The binder covered a surface of bacterial (R)-specific enoyl-CoA hydratase built mostly from loops, where prolines, phenylalanines and a leucine lay among lysines and exposed backbone groups. Every structure and outcome described here came from a model's prediction rather than from an experiment.

Target sequence: MKKIKVGETYTQDVRYTQANVDMFAKISGDNNPIHIDADYASKTPFGKPIVHGFFAGAIFSKVFGTQWPGEGTIYMFQDMAFLAPVFVENDYIAKFEVIEINEEKHRGVIKCTLEDHQGKIIITGQAKLMHKEKF

Starting minibinder, 91 residues: SKFYEALASDFYEAEMYSGSEEEVIKFMENDVERAVKENFSLEEAEALYKLFKNMYKWFKKDEKEYSKEFIETVKKLAEKAKKILEEKKAQ

Structure prediction before any mutation:
């Protein structure tokens, strides 16, 4: 099985819908009208509903747990800065880079971003993962 | 619109990163200057005014957290954006 190396990268295209946002609001209980009430949001500087920051960041968890490193990943730490609003029906790119590996403890530090197509950083942060076979 | 979303994104960066009244005013003044220099379309002028009107309402709701001068300046800039829009409608 091929091990992940420092400097290795991964990408994932992502797009959010209002139906996705409404479902996350229901499951999470985060019913702030800025996410789900178009009339309310139209009266804010955002002008329309925005995606919950944690829901947008959930793409990192989907990638780590299902794709890269994949099954067997233990998610130990994540920080996130929310630098710009995330709007539905927009194409974003989640980008990942391995910045550190501890082989003895089977741990990796991964830089994570969510970007728009023009390269604007929307979300940035780092994850710390464990994977007994991939790190 | 995508134009409005871009303006709202820039507002968010100005408000969240600096947190200073000066940077918010600079953002608004720059956009008003752009509206004239780049000869904004009717739709772009509508978006600018909508954003500035919504910004005024947003800050007004918590006006005790801001200087009176800031709130008055935001209002004046929203009125300036409105005038630009009215001039475009007259064309």
């Amino acid at each position: 099985m091929k091990k992940i190396k420092v400097g290795e990268t991964y990408t994932q295209d992502v797009r959010y819908t209002q139906a996705n946002v409404d479902m996350f609001a229901k499951i999470s209980g985060d019913n702030n009208p800025i996410h789900i009430d178009a009339d309310y949001a139209s009266k804010t500087p955002f002008g329309k509903p925005i995606v919950h920051g944690f829901f947008a960041g959930a793409i990192f968890s989907k990638v780590f747990g299902t794709q890269w490193p994949g099954e067997g990943t233990i998610y130990m730490f994540q920080d996130m800065a929310f630098l710009a609003p995330v709007f539905v029906e927009n194409d974003y790119i989640a980008k990942f880079e391995v910045i550190e590996i501890n082989e003895e403890k089977h741990r990796g530090v991964i830089k994570c971003t969510l970007e728009d197509h023009q390269g604007k950083i929307i979300i940035t942060g780092q994850a710390k993962l464990m994977h007994k076979e991939k790190f | 619109s995508k134009f409005y979303e871009a303006l709202a994104s820039d507002f968010y960066e100005a408000e969240m990163y600096s947190g200073s009244e000066e940077e918010v005013i600079k953002f608004m003044e720059n956009d008003v200057e752009r509206a004239v220099k780049e000869n904004f379309s009717l739709e772009e002028a509508e978006a600018l005014y909508k954003l500035f009107k919504n910004m005024y309402k947003w800050f007004k709701k918590d006006e005790k957290e801001y200087s009176k001068e800031f709130i008055e300046t935001v209002k004046k800039l929203a009125e300036k954006a409105k005038k630009i829009l009215e001039e475009k409608k007259a064309q």

The binder's first helix lay across target Pro45, Phe46 and the Phe82–Asn90 segment, reaching Lys120. Its third helix met target Ser42–Pro45. Each design was made from the best one so far, called the template, and all mutations were in the binder.

## Design 1: positions 17 and 62

With p.Tyr17Gln and p.Asp62Glu, the modelled interface was essentially unchanged, and the template stayed. Gln17, in helix 1, gave up the tyrosine's contact with target Leu83, and binder Tyr12 lost its hydrogen bond to the target's Phe82 backbone. Neither interaction appeared decisive here. Loop position 62 had no lasting target contact with either side chain.

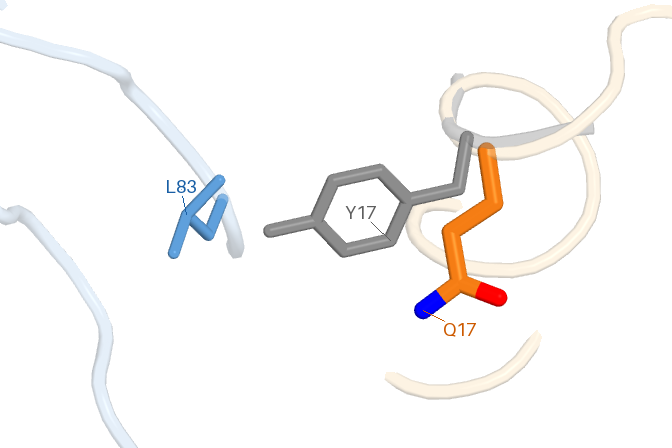
The p.Tyr17Gln site beside target Leu83, with the old side chain gray, the new one orange and the target blue. Only one of the repeated predictions is pictured each time, with dashes for its possible hydrogen bonds; the description keeps to bonds found in a majority of the models.

## Design 2: positions 12 and 17

The mutations p.Tyr12Trp and p.Tyr17Leu brought a predicted gain, and both entered the template. Trp12 kept target Phe46 and Pro85 and reached Pro45, giving up Leu83, Ala84 and the Phe82 hydrogen bond. Leu17 only grazed target Leu83, which binder Met16 now covered. The broader indole may have suited the proline and phenyl rings, although neither mutation was tested alone here.

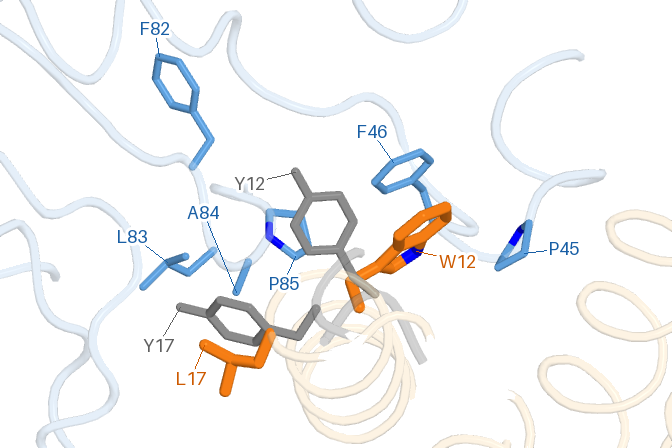
The p.Tyr12Trp and p.Tyr17Leu sites with target Pro45, Phe46 and Phe82–Pro85.

## Design 3: positions 2 and 12

Combining p.Lys2Ser with p.Trp12Ile was expected to hurt, and both were dropped. Ser2 lost the lysine's hydrogen bond to the backbone of target Glu89. Ile12 still met target Phe46 and Pro85 but no longer Pro45. Shorter reach at either position could have been responsible.

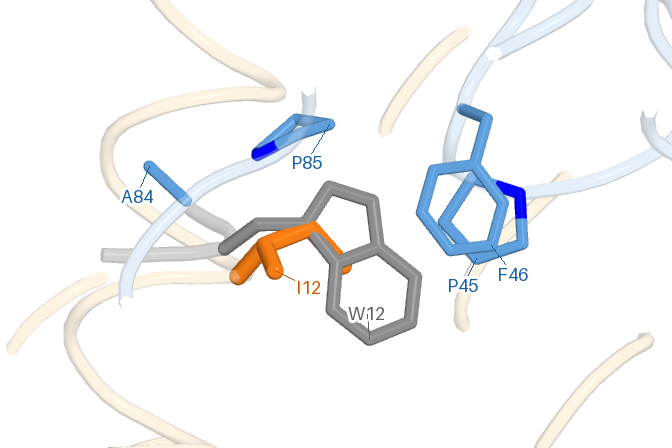
The p.Trp12Ile site with target Pro45, Phe46, Ala84 and Pro85.

## Design 4: positions 9 and 50

After p.Ser9Gly and p.Lys50Gly, the modelled interface deteriorated, so the template stood. Gly9 lost the serine's hydrogen bonding to target Lys120, whereas binder Lys50 had only brushed target Ser42 and Gly47. Glycine's flexibility may also have destabilized helices 1 and 3.

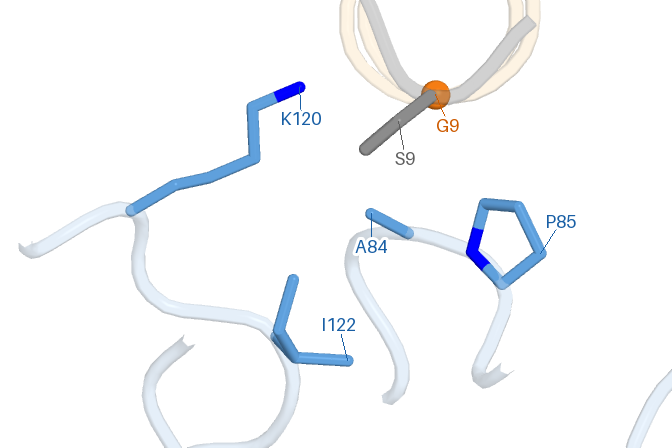
The p.Ser9Gly site with target Ala84, Pro85, Lys120 and Ile122.

## Design 5: positions 4 and 16

The pair p.Tyr4His and p.Met16Trp gave a predicted loss and was discarded. His4 hydrogen-bonded to the target backbone at Phe46 instead of Pro45. Farther along helix 1, Trp16 left target Leu83 for Phe46. Either the shifted bond or the uncovered leucine might have explained the decline.

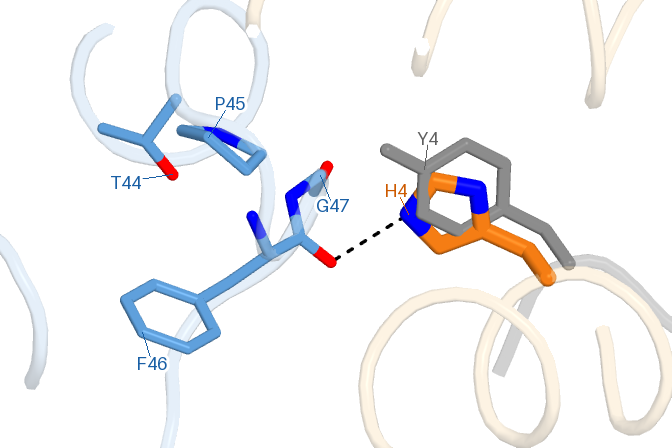
The p.Tyr4His site with target Thr44–Gly47.

## Design 6: positions 54 and 55

Introducing p.Asn54Tyr and p.Met55Phe produced a large predicted loss, and neither was kept. In the template's third helix, Asn54 had hydrogen-bonded to the backbone of target Ser42 and Thr44, while Met55 rested against target Pro45. The variant could not be placed reliably, so crowding of this close fit by aromatic rings remained an inference.

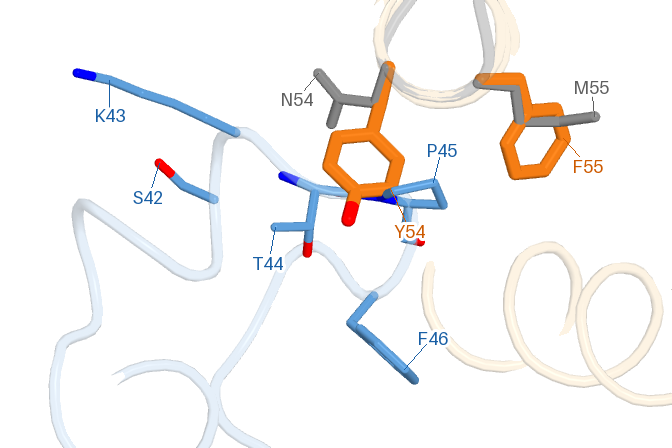
The p.Asn54Tyr and p.Met55Phe variant laid onto the template's pose, with target Ser42–Phe46.

## Design 7: positions 4 and 9

With p.Tyr4Phe and p.Ser9His, the modelled interface deteriorated, and the template was retained. Phe4 lay against target Pro45–Gly47 but, lacking a hydroxyl, lost the backbone hydrogen bond. His9 touched target Ala84, Pro85 and Lys120 without hydrogen bonding. Contacts also shifted elsewhere, with binder Trp12 gaining a bond to the target's Phe82 backbone, so the missing hydroxyl was only one possible cause.

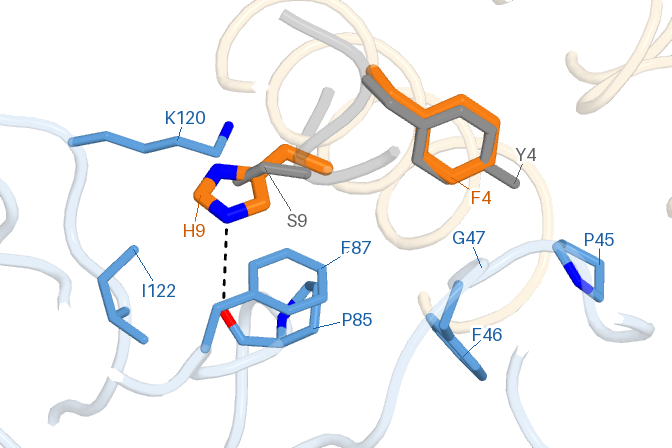
The p.Ser9His and p.Tyr4Phe sites with target Pro45–Gly47, Pro85, Phe87 and Lys120.

## Design 8: positions 9 and 54

Together, p.Ser9Leu and p.Asn54Ile were expected to hurt severely and were set aside. No dependable binding arrangement emerged. Hydrocarbon side chains could not have reproduced the side-chain hydrogen bonding of binder Ser9 to target Lys120, or of binder Asn54 to the target backbone.

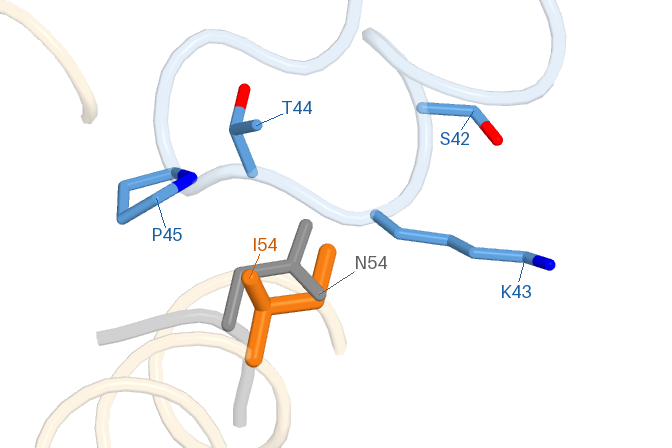
The p.Asn54Ile site with target Ser42–Pro45.

## Design 9: positions 2 and 54

Under p.Lys2His and p.Asn54Tyr, the modelled interface deteriorated sharply, and both were rejected. The binder's placement was again uncertain. Binder Lys2 had bonded to target Glu89, but suspicion fell mainly on Tyr54, which had now accompanied large predicted losses with different partners.

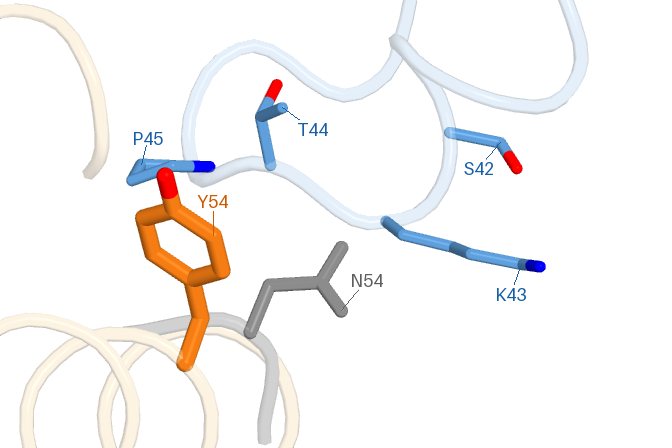
The p.Asn54Tyr site with target Ser42–Pro45.

## Design 10: positions 13 and 16

The combination of p.Glu13Ser and p.Met16Phe was predicted to be neutral and was not adopted. Ser13 traded a salt bridge with target Lys120 for hydrogen bonds to that lysine and the Leu83 backbone. Phe16 kept target Leu83 and added Ala84. The new contacts plausibly offset the lost charge pair.

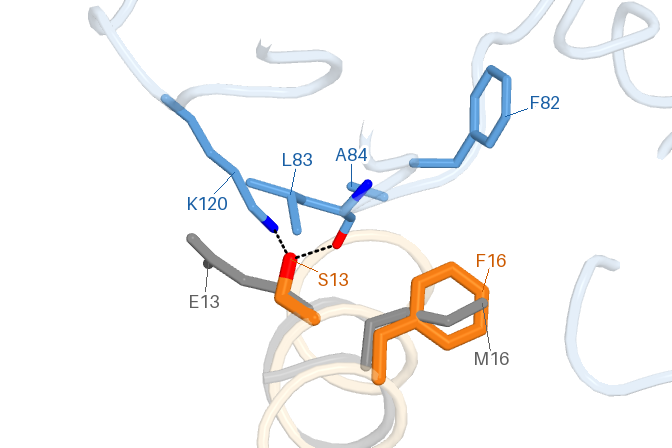
The p.Glu13Ser and p.Met16Phe sites with target Phe82–Ala84 and Lys120.

## Design 11: positions 9 and 10

With p.Ser9Thr and p.Asp10Glu, the modelled interface improved, giving a new template. Thr9 nestled against target Pro85 and Lys120 in place of the serine's hydrogen bonding, and Glu10 lost the aspartate's salt bridge to that lysine. Binder Tyr4 gained contact with target Pro45, as did binder Ala8 and Phe11 with target Phe46. Closer nonpolar packing apparently outweighed the lost polar links, which included binder Lys2's bond to target Glu89.

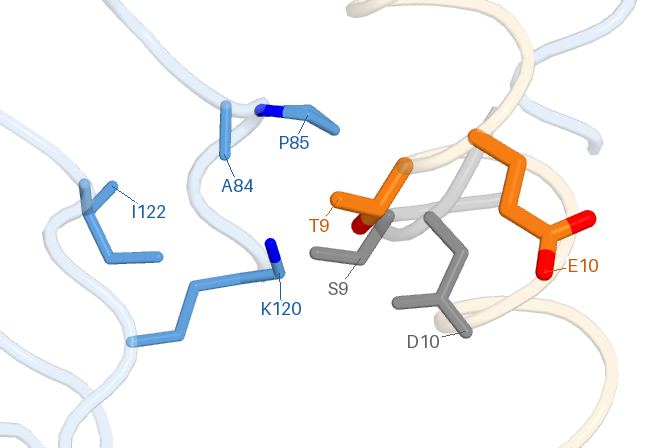
The p.Ser9Thr and p.Asp10Glu sites with target Ala84, Pro85, Lys120 and Ile122.

## Design 12: positions 27 and 76

The mutations p.Phe27Met and p.Lys76Ala left the prediction about level, and the template stayed. These positions, in helices 2 and 4, made no persistent target contact before or after. Binder Lys2 regained its bond to target Glu89 without evident benefit.

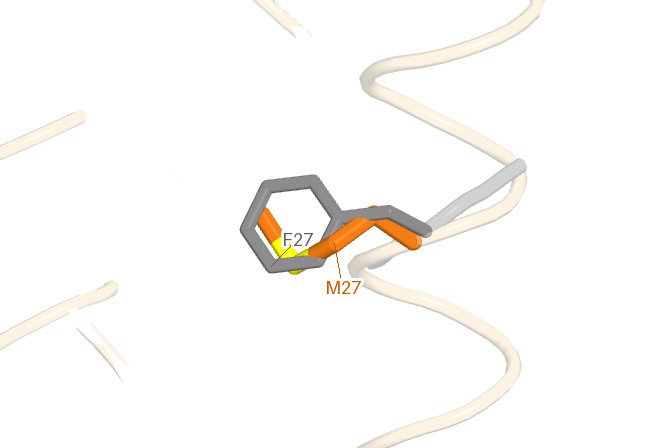
The p.Phe27Met site, with no target residue near enough to be drawn.

## Design 13: positions 27 and 51

Pairing p.Phe27Met with p.Leu51Phe was expected to help, and both were carried forward. Met27 remained away from the target, while Phe51, in helix 3, lay against target Pro45 as the leucine had. Because Met27 had appeared in the preceding neutral design, Phe51 was the likelier cause. Aromatic faces often pair well with proline, although the unchanged contact partners did not themselves explain the result.

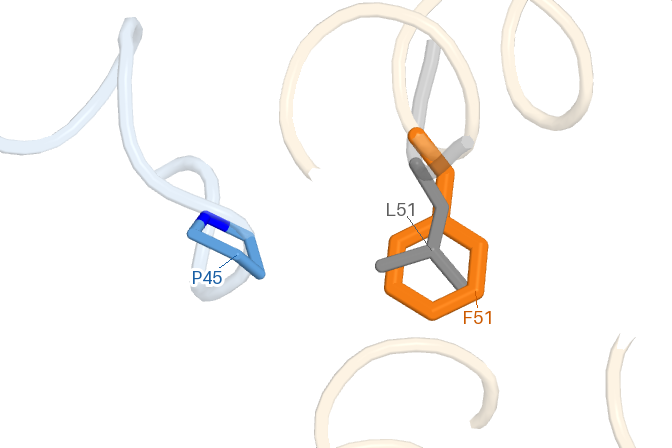
The p.Leu51Phe site with target Pro45.

## Design 14: positions 8 and 13

From p.Ala8Glu and p.Glu13Tyr came a large predicted loss, and the template stood. The variant had no trustworthy placement. Binder Ala8 had sat against target Phe46, where glutamate may have forced bulk and charge into a tight nonpolar space. Tyr13 also removed the charge that had paired with target Lys120, although design 10 had tolerated that removal.

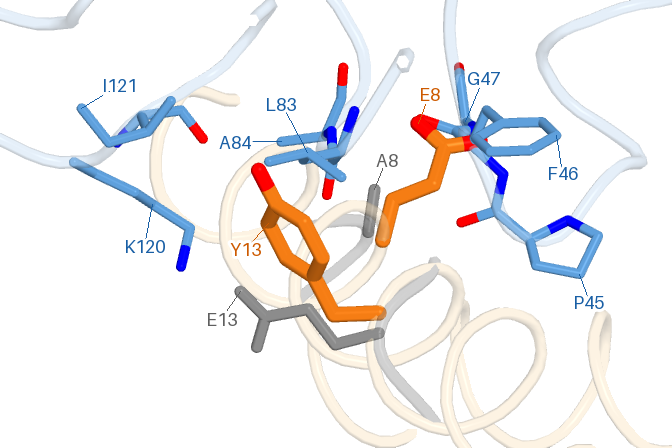
The p.Glu13Tyr and p.Ala8Glu variant laid onto the template's pose, with target Pro45–Gly47, Leu83, Ala84 and Lys120.

## Design 15: positions 5 and 12

After p.Glu5Leu and p.Trp12Tyr, the modelled interface deteriorated, and neither was retained. Leu5 touched target Lys48 and Phe87 but forfeited the salt bridge to Lys48 and the hydrogen bond to Asn90. The template's Trp12 by now spanned target Phe46 and Phe82–Pro85. Tyr12 preserved most of this, including the Phe82 backbone bond, but lost the packing against that residue. Either change could have contributed.

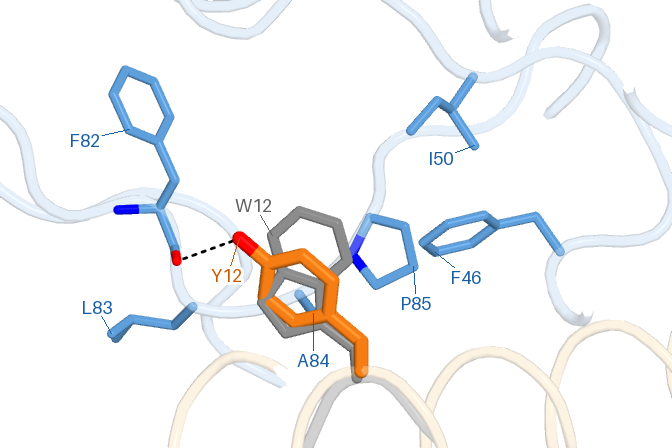
The p.Trp12Tyr site with target Phe46, Ile50 and Phe82–Pro85.

## Design 16: positions 13 and 54

The pair p.Glu13Asp and p.Asn54Leu yielded a predicted loss and was dropped. Asp13 maintained the salt bridge to target Lys120. Leu54 still lay against target Lys43 and Thr44 but lost the backbone hydrogen bonds, and binder Phe51 lost its packing against target Pro45. As with the other replacements at position 54, the missing amide offered a plausible explanation.

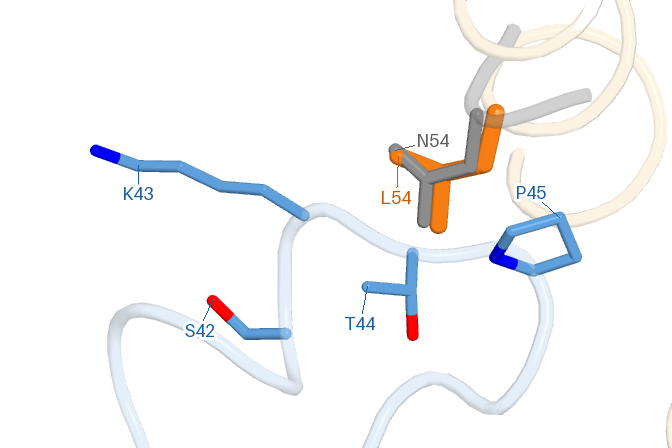
The p.Asn54Leu site with target Ser42–Pro45.

## What the predictions favored

Design 13 was the best overall, a large predicted gain over the start, with a confidently modelled interface. It carried p.Ser9Thr, p.Asp10Glu, p.Tyr12Trp, p.Tyr17Leu, p.Phe27Met and p.Leu51Phe.

Final sequence: SKFYEALATEFWEAEMLSGSEEEVIKMMENDVERAVKENFSLEEAEALYKFFKNMYKWFKKDEKEYSKEFIETVKKLAEKAKKILEEKKAQ

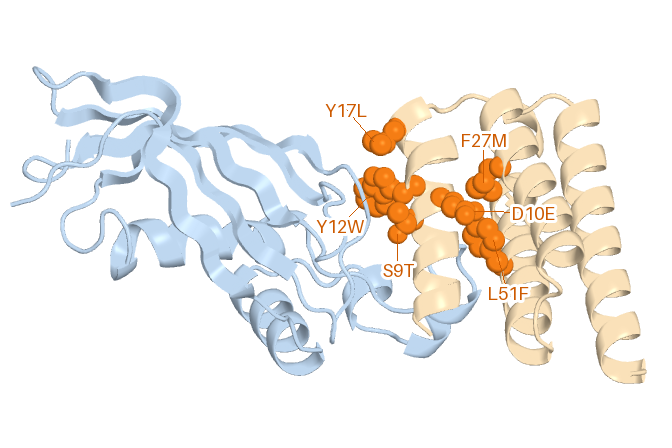
The whole final complex, with the target pale blue, the binder pale orange and side chains differing from the start as orange spheres.

The predictions favored a nonpolar, largely aromatic enclosure for target Pro45 and Phe46, supplied by binder Tyr4, Phe11, Trp12, Phe51, Met55 and Trp58, along with the small Ala8. Tryptophan at position 12 also bridged to target Phe82–Pro85, with the binder's compact Thr9 and Leu17 alongside.

Around this core, they favored binder Asn54 and Tyr4 for hydrogen bonding to the target backbone, and an acidic Glu5 facing target Lys48 and Asn90. Individual salt bridges to target Lys120 seemed more dispensable.

Since mutations came in pairs, these preferences were inferences. The changes to avoid in the binder appeared to be aromatic or aliphatic replacements for Asn54, bulk and charge at position 8, glycine within the contacting helices, smaller side chains at position 12, and loss of the polar groups of Tyr4 and Glu5.